The binder, an antibody Fv, covered a surface of strands, loops and helix on a DUF6894 domain-containing protein from an unclassified Rhizobium. No design was made or assayed; all structures and binding effects were computed.

Target sequence: MQTLFLHLRKGDVIVRDAEGQDFETILAAKDAAAGSLREISAEQLIANQRLLIDSIEIRDAQDRLLATVNTDETILPLLPWRLQKA

Starting binder: VH: EVKLVESGGGLVQPGGSLRLACATSGFNFENSKLSWVRQPPGKALEWLGFIRQKTRSETTEYSASVKGRFTISRDNSQSSLYLQMNTLRAEDSATYYCARDLHPIFYYFKYWGQGTLVTVSA VL: DIVMTQSPSSLAVSAGEKVTMNCKSSQSLYNSKKERNLLAWYQQKPGQSPKLLIYWASDRSSGVPDRFTGSGSGTDFALTISSVQAEDLAVYYCKQEYKLYTFGGGTKLEIK

In silico complex, binder last:
Amino acid sequence: MQTLFLHLRKGDVIVRDAEGQDFETILAAKDAAAGSLREISAEQLIANQRLLIDSIEIRDAQDRLLATVNTDETILPLLPWRLQKA
Amino acid sequence: EVKLVESGGGLVQPGGSLRLACATSGFNFENSKLSWVRQPPGKALEWLGFIRQKTRSETTEYSASVKGRFTISRDNSQSSLYLQMNTLRAEDSATYYCARDLHPIFYYFKYWGQGTLVTVSA
Amino acid sequence: DIVMTQSPSSLAVSAGEKVTMNCKSSQSLYNSKKERNLLAWYQQKPGQSPKLLIYWASDRSSGVPDRFTGSGSGTDFALTISSVQAEDLAVYYCKQEYKLYTFGGGTKLEIK
Repeated sequence: MQTLFLHLRKGDVIVRDAEGQDFETILAAKDAAAGSLREISAEQLIANQRLLIDSIEIRDAQDRLLATVNTDETILPLLPWRLQKA
Repeated sequence: EVKLVESGGGLVQPGGSLRLACATSGFNFENSKLSWVRQPPGKALEWLGFIRQKTRSETTEYSASVKGRFTISRDNSQSSLYLQMNTLRAEDSATYYCARDLHPIFYYFKYWGQGTLVTVSA
Repeated sequence: DIVMTQSPSSLAVSAGEKVTMNCKSSQSLYNSKKERNLLAWYQQKPGQSPKLLIYWASDRSSGVPDRFTGSGSGTDFALTISSVQAEDLAVYYCKQEYKLYTFGGGTKLEIK
């Protein structure tokens, strides 16, 4: 168990996770981040809007970057193959 | 589809107890922070408390108006949120909503149930 | 505790008019770590559950029309509807999210 912080990147701005969350592994944190990005993206698509969140940066309590989960890499594999090439 | 449905409302006497449930579907319940909010007829919304997600040890926070009388709990295996209300008073009469934050850092209620009515009268 | 004060308590306007309603907090809602003002606006139409309109003071929630604009910082915030539509008949609530949550008393909007 360690506390990891899932910060949102929106263009040049980072919206920081103030509380953090406890994860057994970095892989579990990456899965949670991907889940969040899918949900945020689904809301934006339903609203006929562009996807505005670029990534989630996973950092530790010393602000060291441990992983980045990108929105495009999370969403593209869920689309039909024709859309993945555009 | 995200869905929240409250139940358990009804008529209860002052000093009584009532347990509300919020059944959910369409999202990762155990990773979600959930709140109870009430609204007396014709009056403003009032936040009552929340319960944090599993990754924050499911700790609770309450508004001063209900602390000590109301208890929020969750059952992650049934994707359900509960509100135990004790020592009910007439001023607790309201429609009770459950609500869910979209993501831990947003702190806003994107998704709401339709509400369940609680009436406390002699 | 943070006190949220909304004004006016009610107003009536004709369709197509511009409306501004205000929300004042008893202390600053600016969070330096998030670099955001932690204030949201909700719309509640008659007989319906509340709907999120604005978060972080000025960001529109998904699906909210462009005519809704949130503004302000610190302790003073406003919701503006640039051209009121008949379907905008509702009570509007602000909510602070800086320390736990507190709703304002609401502003009722009626369409003449």

The surface combined strand residues such as Leu8, Val15 and Phe23, a loop from Arg16 to Gly20, and a helical face bearing Ser36, Glu39, Ile40 and Glu43. Target residues carry no prefix here, while H: and L: mark the binder's heavy and light chains, each numbered sequentially. Every design was built on the baseline, the best binder up to that point.

## Design 1

In H:p.Arg52Ile/H:p.Leu102Val/H:p.His103Tyr, the CDR-H2 arginine had formed a salt bridge with Glu19. In CDR-H3, the leucine had packed against Glu39 and Ile40, and the histidine had hydrogen-bonded to Ser36.

Once these mutations were introduced, the Fv became a weaker predicted binder, with no reliable placement on the target. Isoleucine cannot pair with a carboxylate, which offered one possible cause among the three changes.

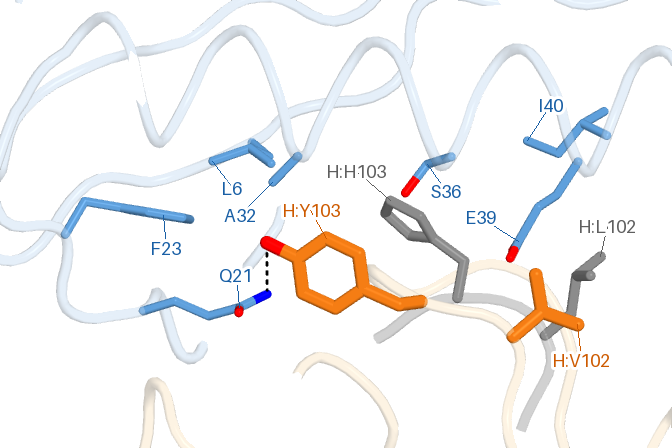
H:p.His103Tyr/H:p.Leu102Val near Ser36, Glu39 and Ile40, with old side chains gray, new ones orange and target residues blue. The close-ups each come from a single predicted structure, whose polar contacts are dashed; a bond that most other predictions lack is treated as absent in the text.

## Design 2

H:p.Thr55Tyr/H:p.His103Arg again replaced the partner of Ser36. H:Thr55, in CDR-H2, had hydrogen-bonded to Gln21, rested against Phe23 and paired its backbone with that of Asp22.

The model suggested that the pair left affinity far lower than before. No dependable binding mode emerged. A tyrosine ring may have been too bulky where two backbones met, although the arginine could also have been responsible.

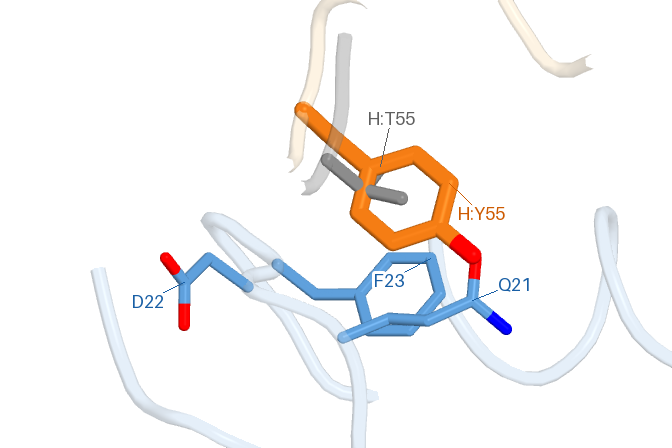
H:p.Thr55Tyr laid onto the baseline's pose, beside Gln21, Asp22 and Phe23.

## Design 3

H:p.Arg100Pro/H:p.Lys110Leu/L:p.Ser61Arg redistributed charge opposite the helix. In CDR-H3, H:Arg100 had bridged to Glu39 and H:Lys110 had lain against Glu43, while L:Ser61 in CDR-L2 had grazed Gln49.

The binder bearing these mutations was predicted to engage the target less tightly than the baseline. H:Leu110 still packed on Glu43, which gained a salt bridge from L:Arg61, but H:Pro100 made no lasting contact. The new ion pair apparently failed to compensate for removing two positive charges near an acidic surface.

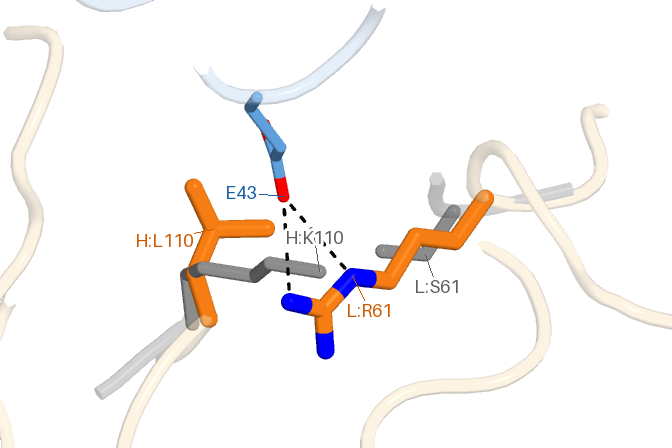
H:p.Lys110Leu/L:p.Ser61Arg around Glu43.

## Design 4

H:p.Phe106Tyr/H:p.Tyr107Val/L:p.Lys34Asp altered two CDR-H3 rings, the first packed on Leu8 and the second just reaching Glu19. The CDR-L1 lysine had hydrogen-bonded to the Arg16 backbone.

Due to these mutations, the modelled interaction was undermined. H:Tyr106 lay against Ile40 instead of Leu8, H:Val107 had no stable partner, and L:Asp34 only brushed Arg16 and Ala18. Aspartate cannot donate lysine's hydrogen bond, and the added hydroxyl probably suited the nonpolar patch poorly.

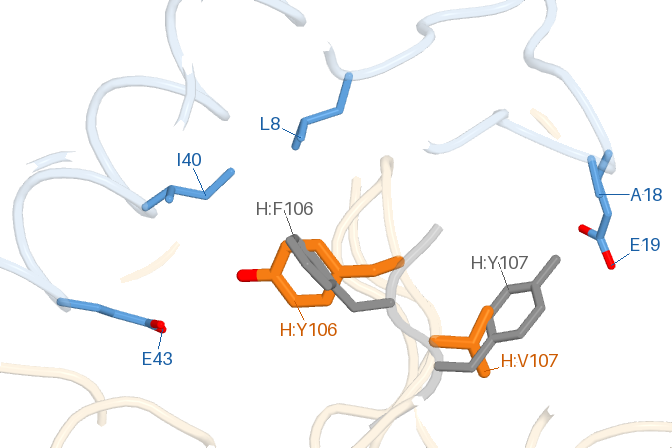
H:p.Phe106Tyr/H:p.Tyr107Val with Leu8, Glu19 and Ile40.

## Design 5

H:p.Arg56Thr/H:p.Leu102Asn/L:p.Lys34Tyr replaced a CDR-H2 arginine that had skimmed Glu19, Gly20 and Gln21, the leucine against Glu39 and Ile40, and the lysine bonded to Arg16.

Once they were introduced, the Fv became a much weaker binder in the prediction and could not be placed with confidence. Losing two positive charges beside a loop containing Asp17 and Glu19 was a plausible cause, as was putting a polar amide next to Ile40.

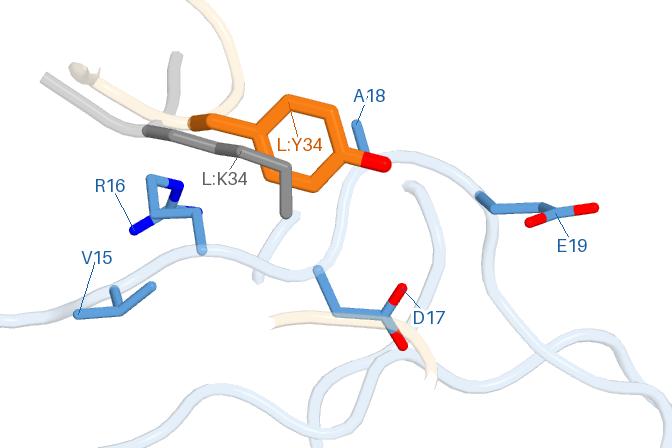
L:p.Lys34Tyr beside the stretch from Val15 to Glu19.

## Design 6

H:p.Arg52His/L:p.Trp56Phe/L:p.Ser62Arg changed the partner of Glu19 and two CDR-L2 residues. The tryptophan had packed on Val15, and the serine had lightly touched Glu43, Gln44, Ala47 and Gln49.

The model suggested that affinity ended up lower than before, and the binding mode was uncertain. Histidine, shorter than arginine and mostly neutral, was probably a poor partner for Glu19; phenylalanine may also have covered Val15 less fully.

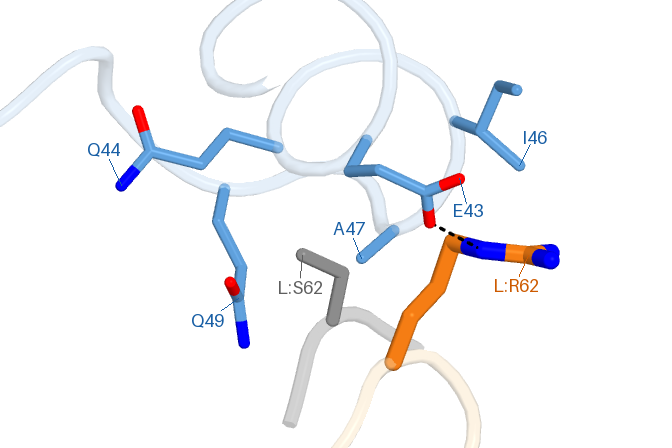
L:p.Ser62Arg near Glu43, Gln44, Ala47 and Gln49.

## Design 7

In H:p.Thr55Ala/L:p.Arg36Tyr/L:p.Asp59Tyr, the threonine had held the Gln21–Phe23 strand. L:Arg36 in CDR-L1 had grazed Val13 and Val15, and L:Asp59 in CDR-L2 had formed a salt bridge with Lys10.

The binder bearing this set was expected to engage the target less tightly than the baseline. Its position remained unresolved. The hydroxyl that could bond to Gln21 and the charge that paired with Lys10 were both gone, and either might have mattered.

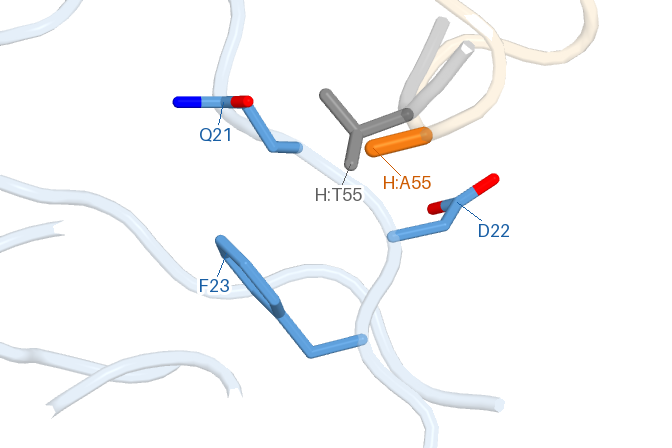
H:p.Thr55Ala against Gln21, Asp22 and Phe23.

## Design 8

H:p.Arg56Lys/H:p.Pro104Met/H:p.Phe109Trp concerned residues with little hold on the target. The arginine had skimmed Glu19 through Gln21; in CDR-H3, the proline had just reached Gln21 and the phenylalanine had lacked a steady partner.

Due to these mutations, the predicted interaction was reinforced, and this design became the baseline. H:Met104 packed against Gln21, Phe23 and Ala32, and H:Phe106 gained contact with Ser36. H:Lys56 stayed peripheral and H:Trp109 made no lasting contact. Flexible methionine probably filled space between strand and helix, though its effect was not isolated.

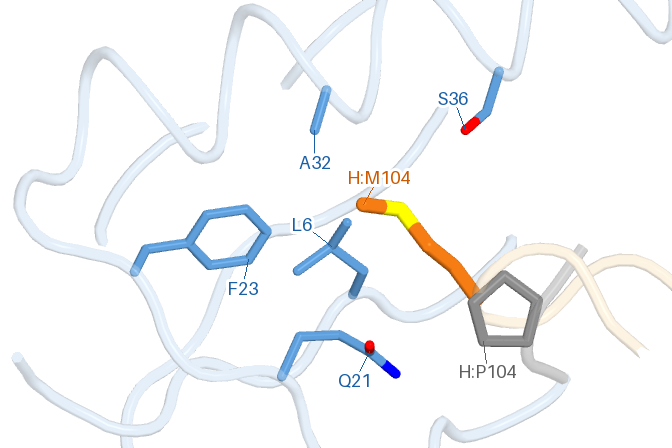
H:p.Pro104Met among Gln21, Phe23, Ala32 and Ser36.

## Design 9

H:p.Phe27Gly/H:p.Tyr108Phe/L:p.Ser62Phe changed three marginal contacts. H:Phe27 in CDR-H1 had brushed Glu39, H:Tyr108 in CDR-H3 the helical face, and L:Ser62 the region of Glu43, Ala47 and Gln49.

Once these mutations were introduced, the Fv was predicted to bind about as well as before, and they were not kept. L:Phe62 packed on Ile40, Glu43 and Gln44, but neither new heavy-chain residue touched the target consistently, and H:Phe106 lost Ser36. Gains and losses may have cancelled.

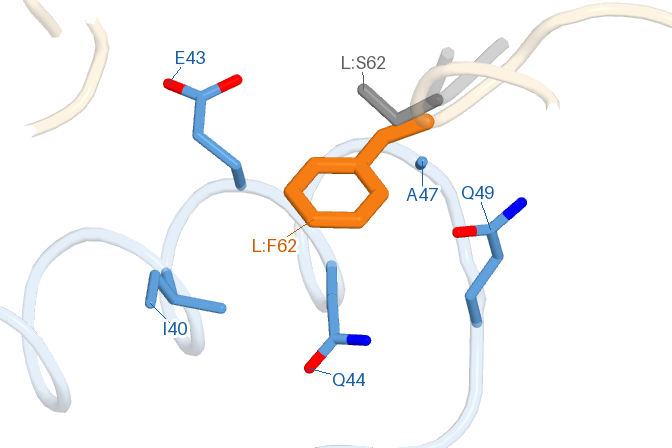
L:p.Ser62Phe beside Ile40, Glu43 and Gln44.

## Design 10

H:p.Lys56His/L:p.Lys33Tyr exchanged two lysines for rings. The first had skimmed Glu19 through Gln21, and the second, in CDR-L1, had packed on Ala18.

The model suggested that this left affinity far lower than before. H:His56 bonded to the Gly20 backbone and packed on Gln21, while L:Tyr33 covered Arg16 and Ala18. However, the hydrogen bonds from H:Gln53 to Gln21 and from L:Lys34 to Arg16 disappeared. The rings seemed to gain contacts at their neighbours' expense.

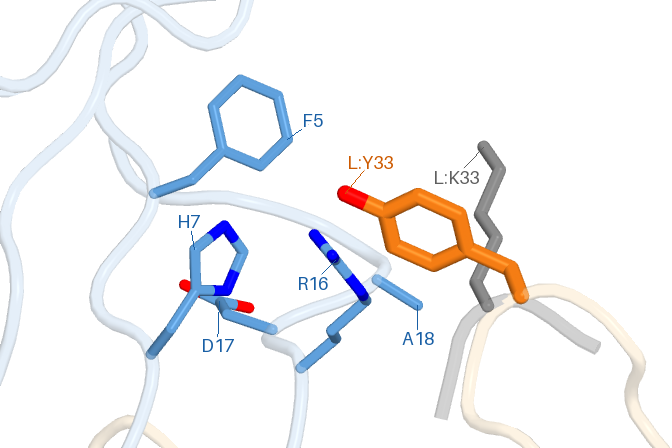
L:p.Lys33Tyr near Arg16, Asp17 and Ala18.

## Design 11

L:p.Lys33Tyr/L:p.Tyr55Leu/L:p.Ser62Lys again replaced the lysine on Ala18, together with a framework tyrosine that had no stable target contact and the serine grazing Glu43, Ala47 and Gln49.

The binder bearing them was computed to engage the target much less tightly than the baseline. It shifted position, with L:Tyr33 on Arg16 and Ala18 and L:Lys62 on Gln44 and Gln49. H:Phe106 lost Ser36, and the bond from L:Lys34 to Arg16 vanished again, suggesting that the adjacent tyrosine interfered with it.

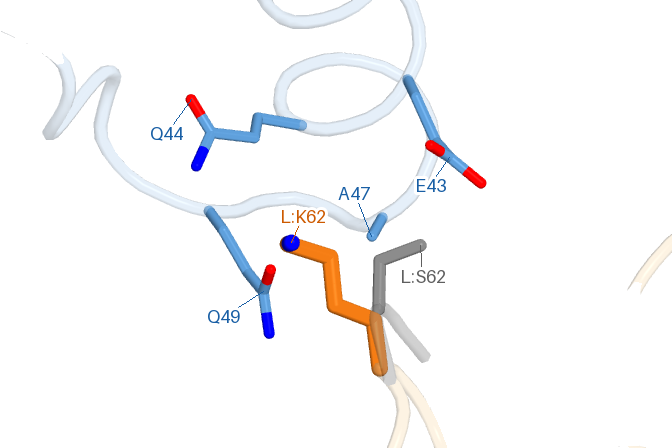
L:p.Ser62Lys near Glu43, Gln44, Ala47 and Gln49.

## Design 12

H:p.Asn31His/H:p.Leu102Phe enlarged a residue in CDR-H1 and another in CDR-H3. In the current baseline, neither had maintained contact with the target.

Due to this pair, the modelled interaction was reinforced, and both mutations were carried forward. H:His31 packed on Ala32, whose small side chain presumably left room for a ring. H:Phe102 had no steady partner, yet H:Ile105 gained Ile56 and H:Tyr108 bonded to the Ile40 backbone, while L:Lys34 lost contact with Ala18. The phenylalanine may have helped indirectly by shaping CDR-H3.

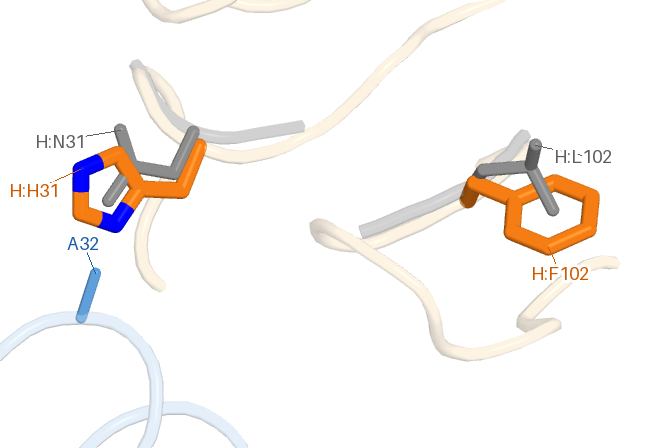
H:p.Asn31His/H:p.Leu102Phe shown with Ala32.

## Design 13

H:p.Arg52His/H:p.Lys56Tyr/H:p.Arg100Tyr put rings in place of three basic residues. The arginines had bridged to Glu19 and Glu39 respectively, and the lysine had skimmed Glu19 through Asp22.

Once these mutations were introduced, the Fv became a far weaker predicted binder, without a credible binding mode. Stripping positive charge from opposite both acidic regions was the likely reason.

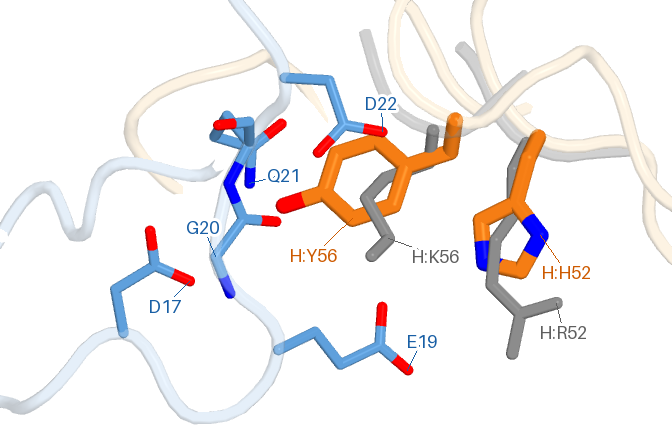
H:p.Lys56Tyr/H:p.Arg52His laid onto the baseline's pose, near Glu19, Gly20, Gln21 and Asp22.

## Design 14

In H:p.Arg52Pro/H:p.Phe106Asn/L:p.Arg36Tyr, the heavy-chain arginine had paired with Glu19 and the light-chain one had brushed Val13 and Val15. The phenylalanine had nestled among Leu8, Ser36, Ile40, Ile53 and Ile56.

The model suggested that affinity fell far below its previous level, and it gave no reliable placement. Proline could not supply the salt bridge, and a small polar amide seemed ill suited to a largely hydrophobic pocket.

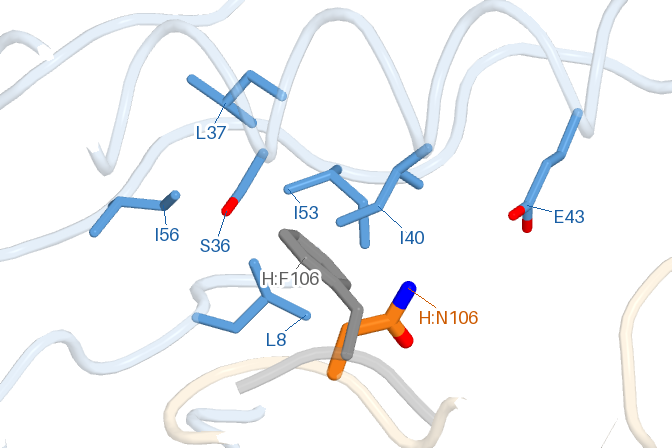
H:p.Phe106Asn among Leu8, Ser36, Ile40, Ile53 and Ile56.

## Design 15

H:p.Arg52Lys/H:p.Tyr108Val/L:p.Arg36Lys replaced the arginine paired with Glu19 and the one grazing Val13 and Val15. The tyrosine had packed on Ile40 and bonded to its backbone.

The binder bearing these mutations was predicted to engage the target more tightly than the baseline, and succeeded it. H:Lys52 kept the salt bridge, H:Val108 only brushed Ile40, and L:Lys36 had no lasting contact. H:Arg100 moved from Glu39 to Glu43, which lost its bridge to H:Lys110; H:His103 bonded to Glu39, and L:Ser62 packed on Gln49. The smaller valine may have allowed this rearrangement, but the contacts did not clearly explain the gain.

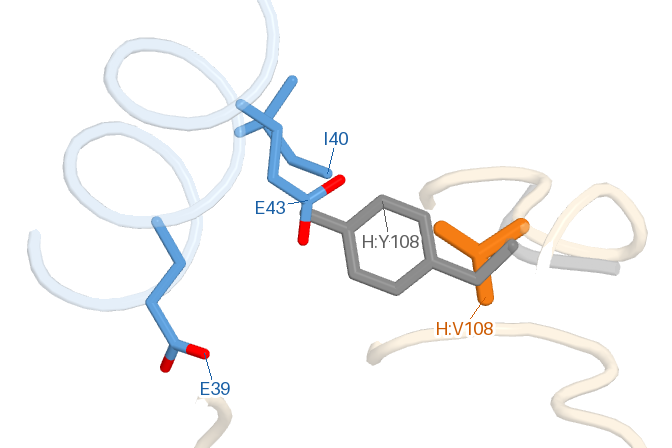
H:p.Tyr108Val beside Glu39, Ile40 and Glu43.

## Design 16

H:p.Ile105Gly/H:p.Phe106Glu/H:p.Val108Tyr rewrote the middle of CDR-H3. The isoleucine had packed on Leu6, Leu8, Asp17 and Ile56, the phenylalanine had filled the pocket between Leu8 and Ile40, and the valine had grazed Ile40.

Due to these mutations, the computed interaction was severely undermined. H:Gly105 merely brushed Leu8 and Val15, and H:Tyr108 found no steady partner. H:Glu106 touched Leu8 and Ile40 and bridged to Lys10, but H:Lys52 lost Glu19 and H:Met104 lost Phe23. The new ion pair apparently could not replace hydrophobic burial.

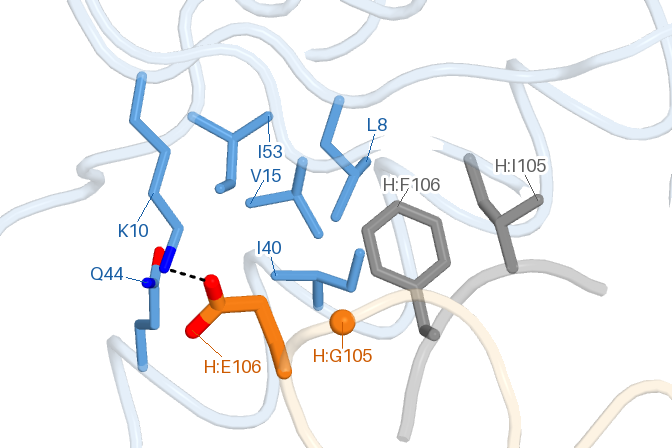
H:p.Phe106Glu/H:p.Ile105Gly near Leu8, Lys10, Val15 and Ile40, with the old binder laid onto the new pose.

## Design 17

H:p.Lys52Arg/H:p.Ile105Gly/H:p.Phe106Glu restored the original partner of Glu19 and again replaced the isoleucine and phenylalanine that had packed around Leu8 and Ile56.

Once they were introduced, the Fv became a much weaker binder in the model. H:Arg52 bridged to Glu19, but H:Gly105 again made only glancing contact, and H:Glu106 lay on Ile40, close to the like charge of Glu43. Since the Glu19 bridge survived this time, the two shared CDR-H3 mutations were the probable cause.

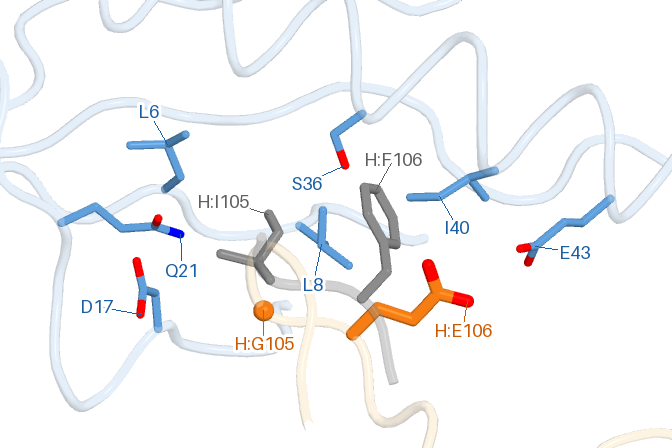
H:p.Phe106Glu/H:p.Ile105Gly near Leu6, Leu8, Ile40 and Glu43.

## What the predictions favored

Design 15 was the best overall, with far stronger predicted binding than the starting Fv, although its interface was modelled with only moderate confidence. It combined the mutations of designs 8, 12 and 15.

Final binder: VH: EVKLVESGGGLVQPGGSLRLACATSGFNFEHSKLSWVRQPPGKALEWLGFIKQKTKSETTEYSASVKGRFTISRDNSQSSLYLQMNTLRAEDSATYYCARDFHMIFYVWKYWGQGTLVTVSA VL: DIVMTQSPSSLAVSAGEKVTMNCKSSQSLYNSKKEKNLLAWYQQKPGQSPKLLIYWASDRSSGVPDRFTGSGSGTDFALTISSVQAEDLAVYYCKQEYKLYTFGGGTKLEIK

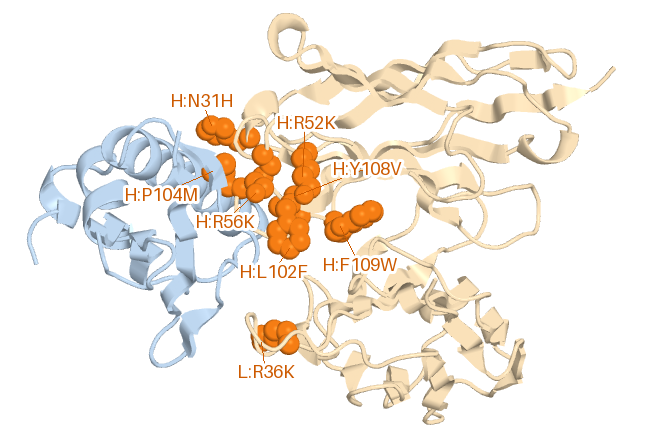
The final complex, with the target pale blue, the binder pale orange and side chains that differ from the start as orange spheres.

The predictions favored a hydrophobic CDR-H3 between the target's strands and helix: H:Met104 against Phe23, H:Ile105 against Leu6 and Leu8, and H:Phe106 among Leu8, Ile40, Ile53 and Ile56. Around it, they favored lysine or arginine at H:52 for Glu19, arginine at H:100 for the helical glutamates, and hydrogen-bonding side chains at H:103 and H:111 for Glu39 and Glu43. Small, polar H:Thr55 held the Gln21–Phe23 strand, and L:Lys34 bonded to the Arg16 backbone. H:His31 and L:Trp56 added ring packing on Ala32 and Val15.

Because mutations always came in groups, individual preferences remained inferences. The predictions counselled against removing positive charge opposite the acidic patches, placing glycine at H:105 or polar groups at H:106, and crowding the Arg16–Gly20 loop with rings at H:56 or L:33.